Scientist: The target is a putative cytoplasmic protein from Salmonella enterica, and the starting binder is a nanobody. I count residues sequentially along each chain as shown.

Target sequence: MHAFKLNQPVPELQPVGSVSLLGALPTEGDPQVAVAMIYGKPEDVFTCGLFSSTRGGFTMIYPFTEHATVLEGEVELTVAGQEPIRFSPGDSWFC
Starting binder sequence: QVQLQESGGGLVQAGGSLRLSCAASGNIISNDNNGWYRQAPGKEREFVAAITFQDRLYYADSVKGRFTISRDNAKNTVYLQMNSLKPEDTAVYYCASLLRGYWGQGTQVTVSS

All the structures and binding outcomes we discuss are computed, from predicted interface scores; none has been measured.

Scientist: First mutation, in CDR1. In which direction does N33Y push binding?

Colleague: Downward, and by a large margin in the predictions, so the starting design remains the running best. In that design, N33 packs against the target's L21 and L22, and its side chain hydrogen-bonds to the backbone of L22. With Y33 the model can't settle on a reliable placement, so there are no new contacts to read. Tyrosine can still hydrogen-bond, so its much greater bulk is the likelier problem.

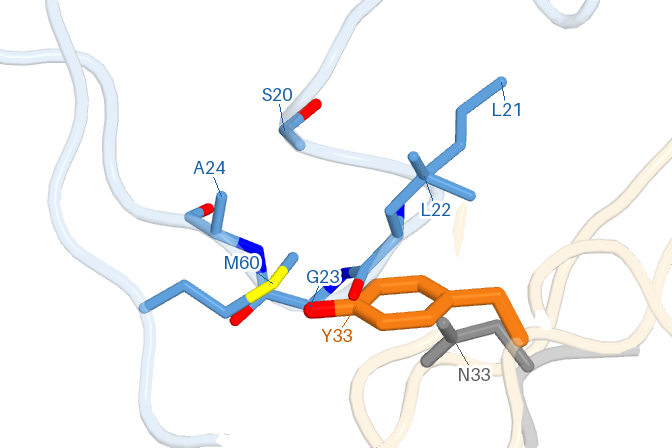
N33Y laid onto the earlier design's pose, with the old side chain in gray, the new one in orange and target residues including L21 and L22 in blue. In every panel, a dashed line is a polar contact in that particular model; the text counts only contacts that most of the models share.

Scientist: Now CDR3. Suppose R100Y were introduced into the running best. What would happen to its binding?

Colleague: It would probably weaken a great deal, according to the predictions, and the running best stands. R100 packs on the target's M37. The variant's pose is too uncertain to show what Y100 does instead. One plausible reason is that tyrosine gives up arginine's positive charge, close to a stretch of the target that carries the acidic residues E43 and D44.

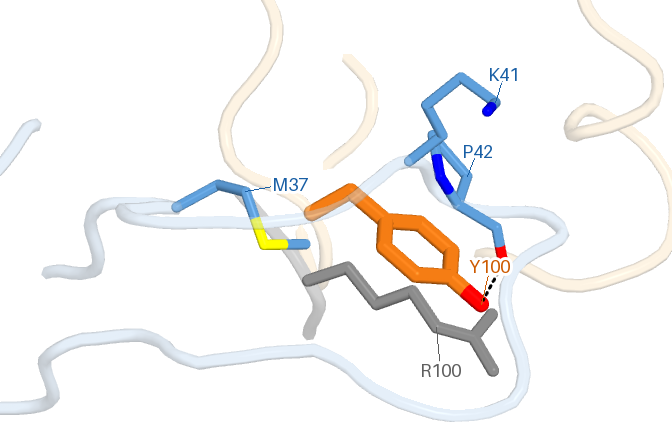
Close-up of R100Y with the target's M37, K41 and P42.

Scientist: I'd appreciate your view on Y58L in CDR2. Does it make the binder stick better to the target?

Colleague: No, predicted binding gets far worse, and the mutation is not carried forward. Y58 packs on the target's S20 and L21. Leucine is also hydrophobic, but it lacks the aromatic ring and the hydroxyl, and losing one or both probably matters. The model gives no dependable arrangement for L58, so the contacts can't say which.

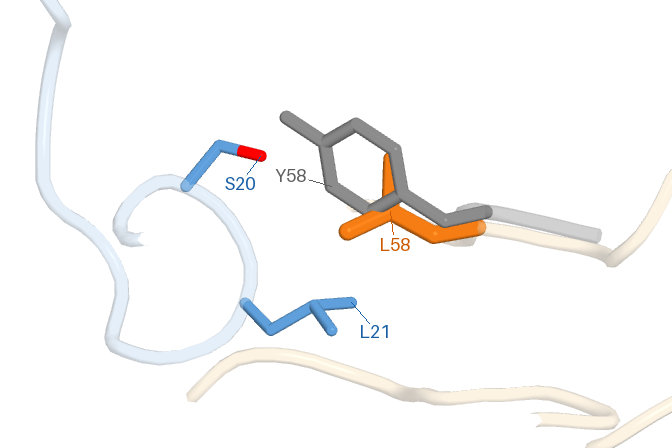
Close-up of Y58L with the target's S20 and L21.

Scientist: What happens to affinity for the target when Y102D is introduced, near the end of CDR3?

Colleague: Predicted affinity falls sharply, and the running best is unchanged. Y102 does a lot of work there: it packs on the target's M37, K41 and P42, and its side chain hydrogen-bonds to the backbone of G40 and K41. Aspartate might have been expected to pair with the positive K41, yet the model finds no trustworthy pose. The likely cost is the large aromatic surface, which aspartate can't replace.

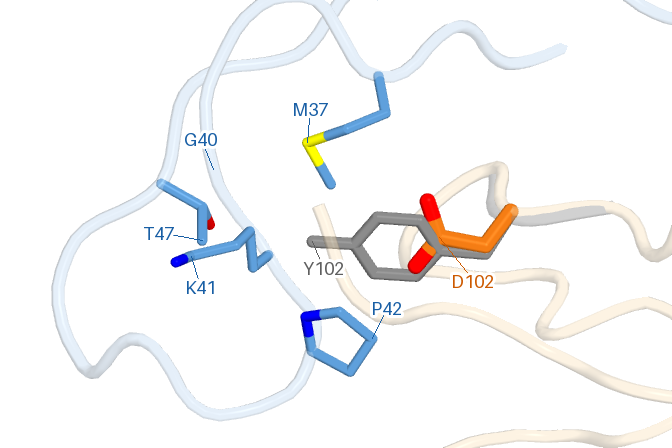
Y102D laid onto the earlier design's pose, with target residues including M37, K41 and P42.

Scientist: Back to CDR1. In which direction does I28L push binding?

Colleague: Nowhere, really; the predictions put it level with the running best, which is kept. I28 packs on the target's P42, and L28 does the same. The two side chains are equally greasy and similar in size, which probably explains why the swap goes unnoticed.

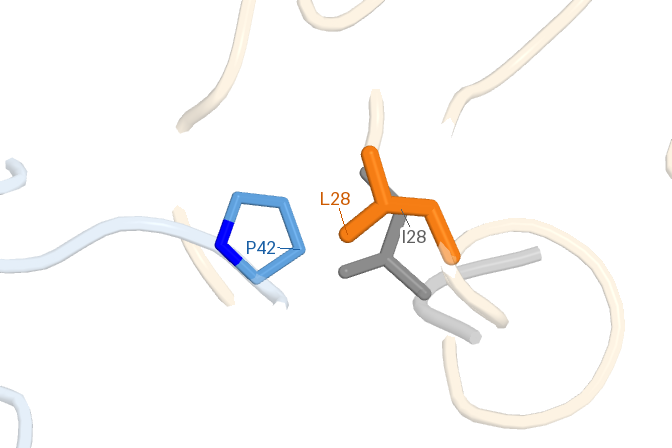
Close-up of I28L beside the target's P42.

Scientist: Suppose position 102 became asparagine instead, as Y102N. What would happen to binding?

Colleague: It would probably weaken badly, as predicted for aspartate, and the running best stays. The same tyrosine contacts with M37, K41, P42 and the backbone of G40 and K41 are at stake, and again the variant has no reliable pose. Asparagine is neutral, so negative charge can't be the whole story with aspartate. Both lack the aromatic ring.

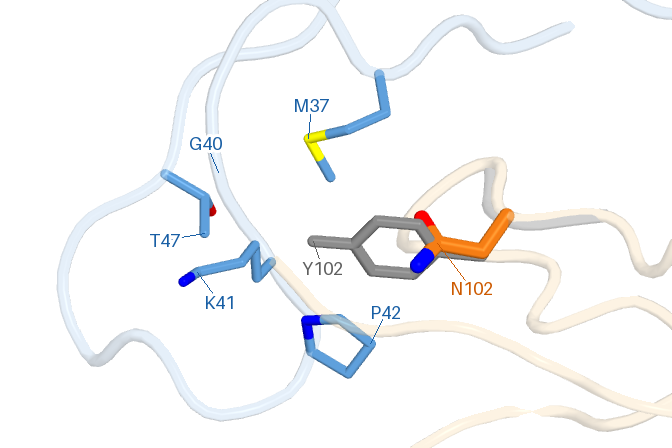
Y102N laid onto the earlier design's pose, with target residues including M37, K41 and P42.

Scientist: And Y102E, with a longer acidic side chain? Does that make the binder stick better?

Colleague: No, the predictions make binding much worse, so Y102 stays in the running best. Glutamate has more reach than aspartate and could in principle meet the target's K41, but the model still can't place the complex with confidence. The common thread in all three replacements is the loss of tyrosine's aromatic packing surface.

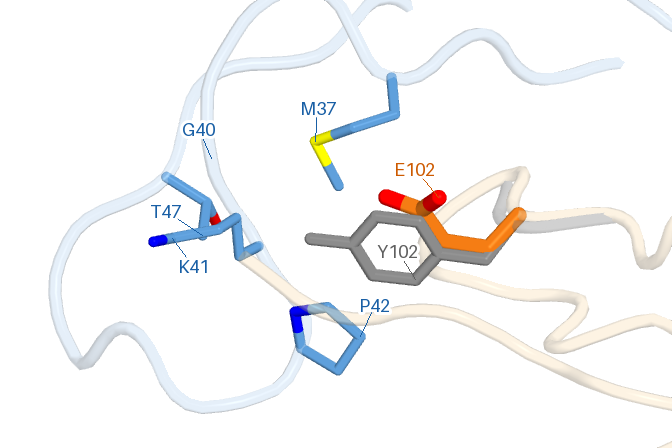
Y102E laid onto the earlier design's pose, with target residues including M37, K41 and P42.

Scientist: What happens to affinity when R56Y is introduced in CDR2?

Colleague: Predicted affinity falls, though less drastically than with the position 102 mutations, and the running best holds. R56 sits at the edge of the interface, with only a glancing touch on the target's L25. Y56 makes no lasting contact with the target at all. That is a small loss, so the contacts only partly account for the result.

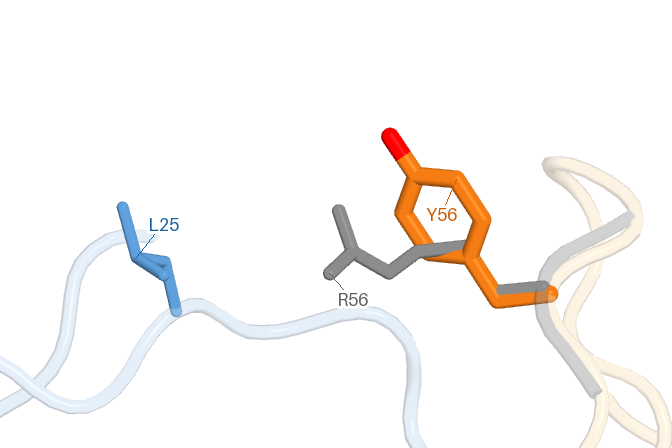
Close-up of R56Y beside the target's L25.

Scientist: Position 33 again, this time N33K. Which way does binding go?

Colleague: Strongly downward in the predictions, and N33 is retained. N33 packs on the target's L21 and L22 and hydrogen-bonds to the L22 backbone. Lysine brings a long, charged side chain to a spot lined with leucines, which is probably a poor match. The predicted pose is too unsure to show where K33 would go.

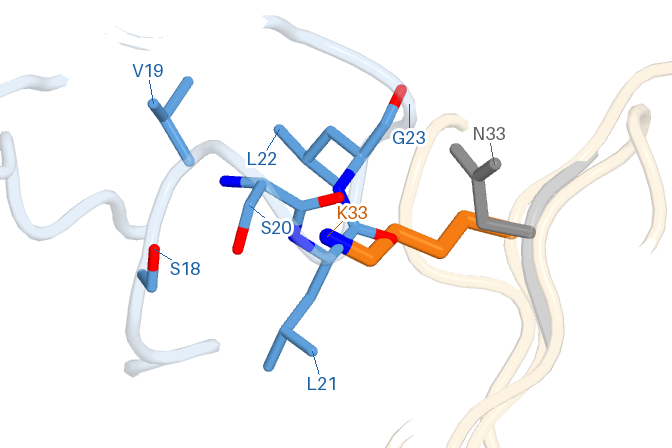
N33K laid onto the earlier design's pose, with target residues including L21 and L22.

Scientist: Suppose G101P were introduced into CDR3. What would happen to binding?

Colleague: It would likely improve, so in these predictions G101P joins the running best. G101 has only a slight touch on the target's V35 and M37, whereas P101 packs on V35, A36 and M37. Proline offers hydrophobic surface that glycine lacks, which suits this greasy strand. Elsewhere, the binder's Q3 gains K41, I28 gains E43 and N33 gains a hydrogen bond to the L21 backbone, while Y102 loses its packing on M37.

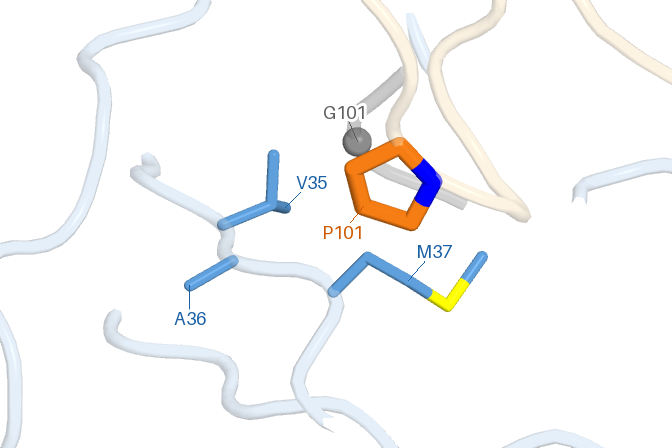
Close-up of G101P with the target's V35, A36 and M37.

Scientist: With P101 in place, consider L99M, also in CDR3. Does it make the binder stick better?

Colleague: No, predicted binding becomes far worse, and the running best keeps L99. L99 packs on the target's L22, M60, P63 and F64; M99 keeps only L22. Methionine is hydrophobic too, so greasiness alone isn't enough, and leucine's compact, branched shape probably fits better here. Other contacts slip as well: Q3 with K41, L98 with L21, and N33's hydrogen bond to the L21 backbone.

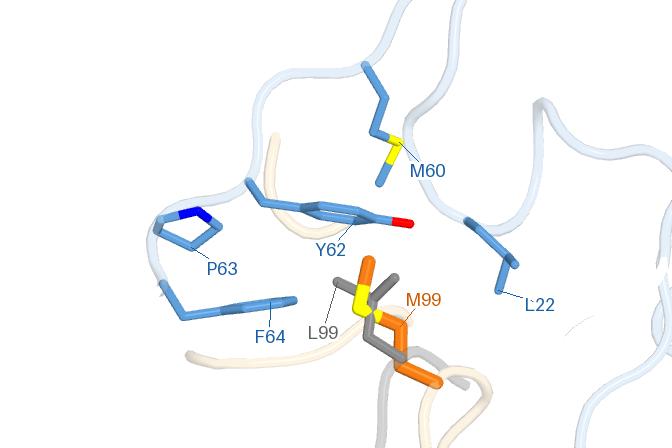
Close-up of L99M with target residues including L22, M60, P63 and F64.

Scientist: What happens to affinity when R100K is introduced?

Colleague: Predicted affinity rises, and R100K is carried forward alongside G101P. In the P101 background, R100 packs on the target's M37 and P42 and hydrogen-bonds to the P42 backbone. K100 keeps both packing contacts, adds T47, and moves its hydrogen bond to the backbone of D44. Lysine preserves the positive charge that tyrosine lacked, probably an advantage close to the acidic D44.

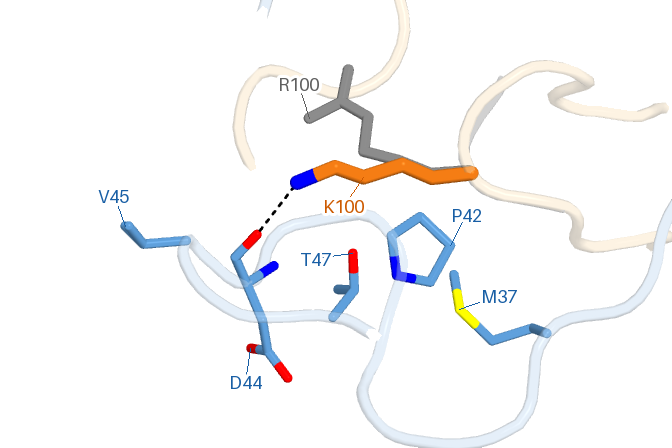
Close-up of R100K with target residues including M37, P42, D44 and T47.

Scientist: In which direction does N33S push binding, in that updated design?

Colleague: Upward, according to the predictions, so the running best now carries N33S/R100K/G101P. N33 packs on L21 and L22, with a hydrogen bond to the L22 backbone. S33 packs only on L22, but its side chain hydrogen-bonds to the backbone of both L21 and L22. Serine is small and still polar, which seems to suit this spot. Nearby, Q3 gains E43, T52 gains L21 and L98 gains L22.

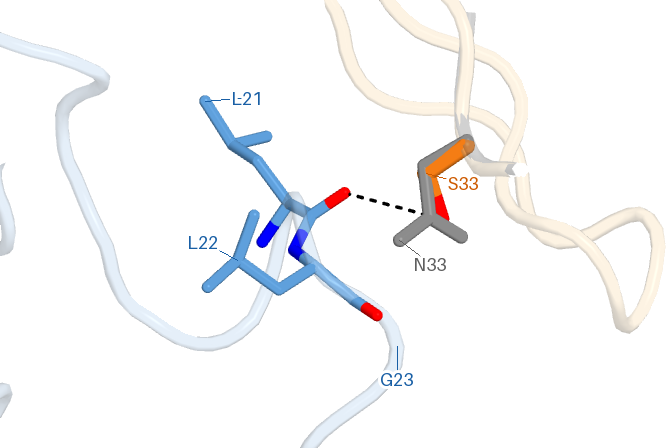
Close-up of N33S with the target's L21, L22 and G23.

Scientist: Suppose P101G were introduced into this running best, putting glycine at 101 beside S33 and K100. What would happen?

Colleague: Binding would probably weaken, by the predictions, so P101 stays. P101 packs on V35, A36 and M37, and G101 only grazes V35 and M37. Y102 does recover its packing on M37 and a hydrogen bond to the K41 backbone, but Q3 loses K41 and E43, and I28 loses E43. Proline's hydrophobic surface is thus favored over glycine in both backgrounds tried.

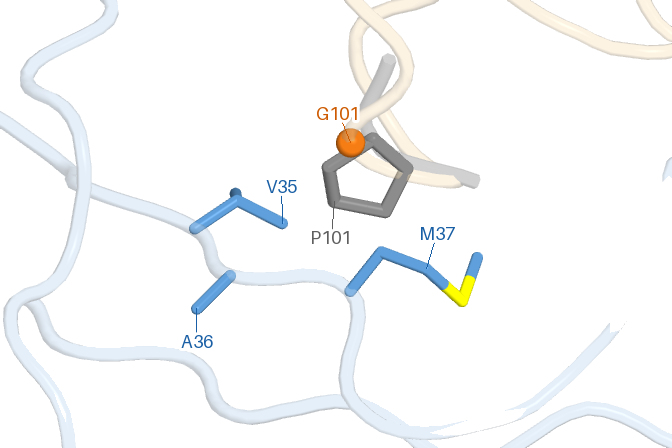
Close-up of P101G with the target's V35, A36 and M37.

Scientist: What about L99N? Would it make the binder stick better to the target?

Colleague: No, it makes predicted binding far worse, and L99 remains in the running best. L99 sits among the target's L22, M60, P63 and F64, a thoroughly hydrophobic setting. Asparagine is close to leucine in size but polar, so it is probably ill suited to those neighbors. The model offers no firm pose for N99.

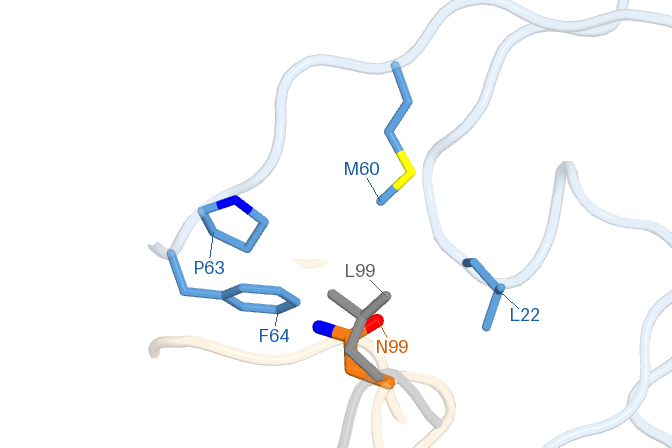
L99N laid onto the earlier design's pose, with the target's L22, M60, P63 and F64.

Scientist: And affinity when S33L is introduced?

Colleague: Predicted affinity drops steeply, and S33 is kept. S33 hydrogen-bonds to the backbone of the target's L21 and L22 and packs on L22. Leucine might look at home beside two leucines, but its side chain can't hydrogen-bond, which is the likely cost. The variant's placement is too uncertain to show more.

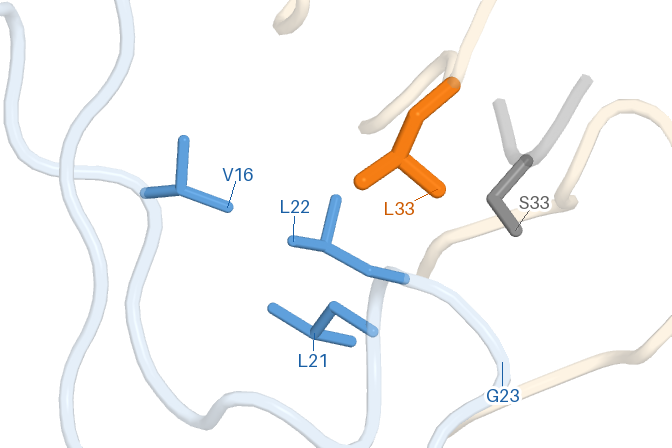
Close-up of S33L with target residues including L21 and L22.

Scientist: In which direction does S97R push binding, at the start of CDR3?

Colleague: Downward in the predictions, so S97 stays in the running best. S97 makes only slight contact with the target's P42, while R97 packs on P42 and hydrogen-bonds to its backbone. Those local gains come with losses nearby: K100 gives up its packing on M37 and P42, though it gains a hydrogen bond to the V45 backbone, and Q3 loses K41. Perhaps the bulky arginine crowds K100 out of a better position.

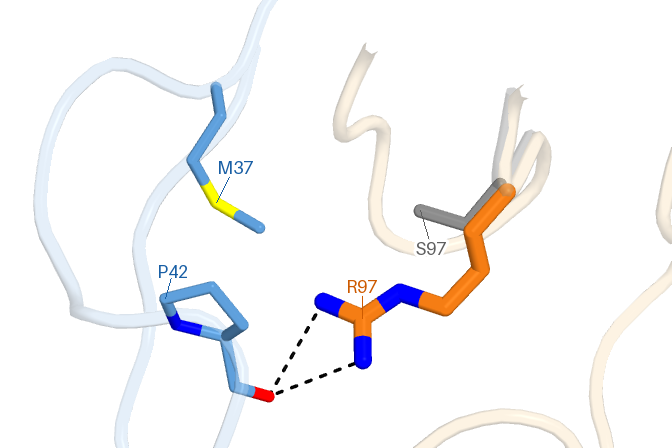
Close-up of S97R with the target's M37 and P42.

Scientist: So which design comes out on top, and how does it compare with the starting one?

Colleague: The design with N33S/R100K/G101P. It is predicted to bind far better than the start, and its modelled interface is a confident one. Each of the three mutations improved the prediction when added singly.

Best design sequence: QVQLQESGGGLVQAGGSLRLSCAASGNIISNDSNGWYRQAPGKEREFVAAITFQDRLYYADSVKGRFTISRDNAKNTVYLQMNSLKPEDTAVYYCASLLKPYWGQGTQVTVSS

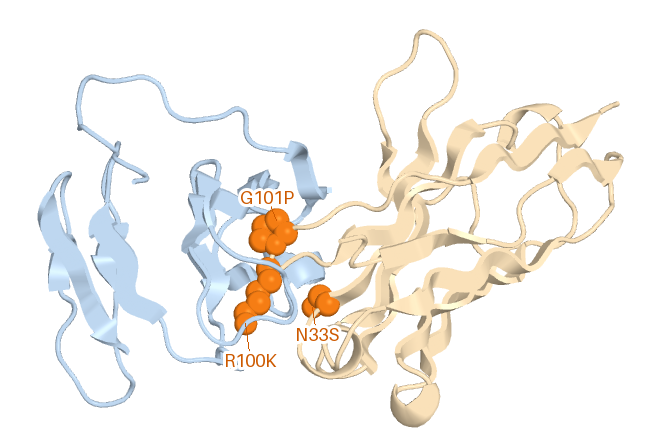
The whole final complex, with the target in pale blue, the binder in pale orange and the side chains that differ from the start as orange spheres.

Scientist: What does this target want from a binder?

Colleague: The predictions favor a hydrophobic center with well-placed polar contacts around it. At 99, they favor leucine among L22, M60, P63 and F64; neither methionine nor asparagine substitutes. At 101, proline is preferred to glycine against V35, A36 and M37. Position 58 favors tyrosine over leucine beside S20 and L21, and 102 wants tyrosine's aromatic surface near P42, not a small polar or acidic side chain.

Position 33 calls for something small that can hydrogen-bond to the L21 and L22 backbone. Serine does best, asparagine is tolerated, and tyrosine, lysine and leucine are all predicted to be harmful. Position 100 favors a long, positive side chain, lysine ahead of arginine, near D44; tyrosine fares badly.

At the edges, 28 accepts isoleucine or leucine against P42, and 56 prefers arginine to tyrosine for reasons the contacts only partly show. Position 97 is a caution: arginine adds contacts of its own, yet the prediction worsens as K100 loses packing. Y37, F47 and L98 also contact the target, but they were never varied, so their importance is untested.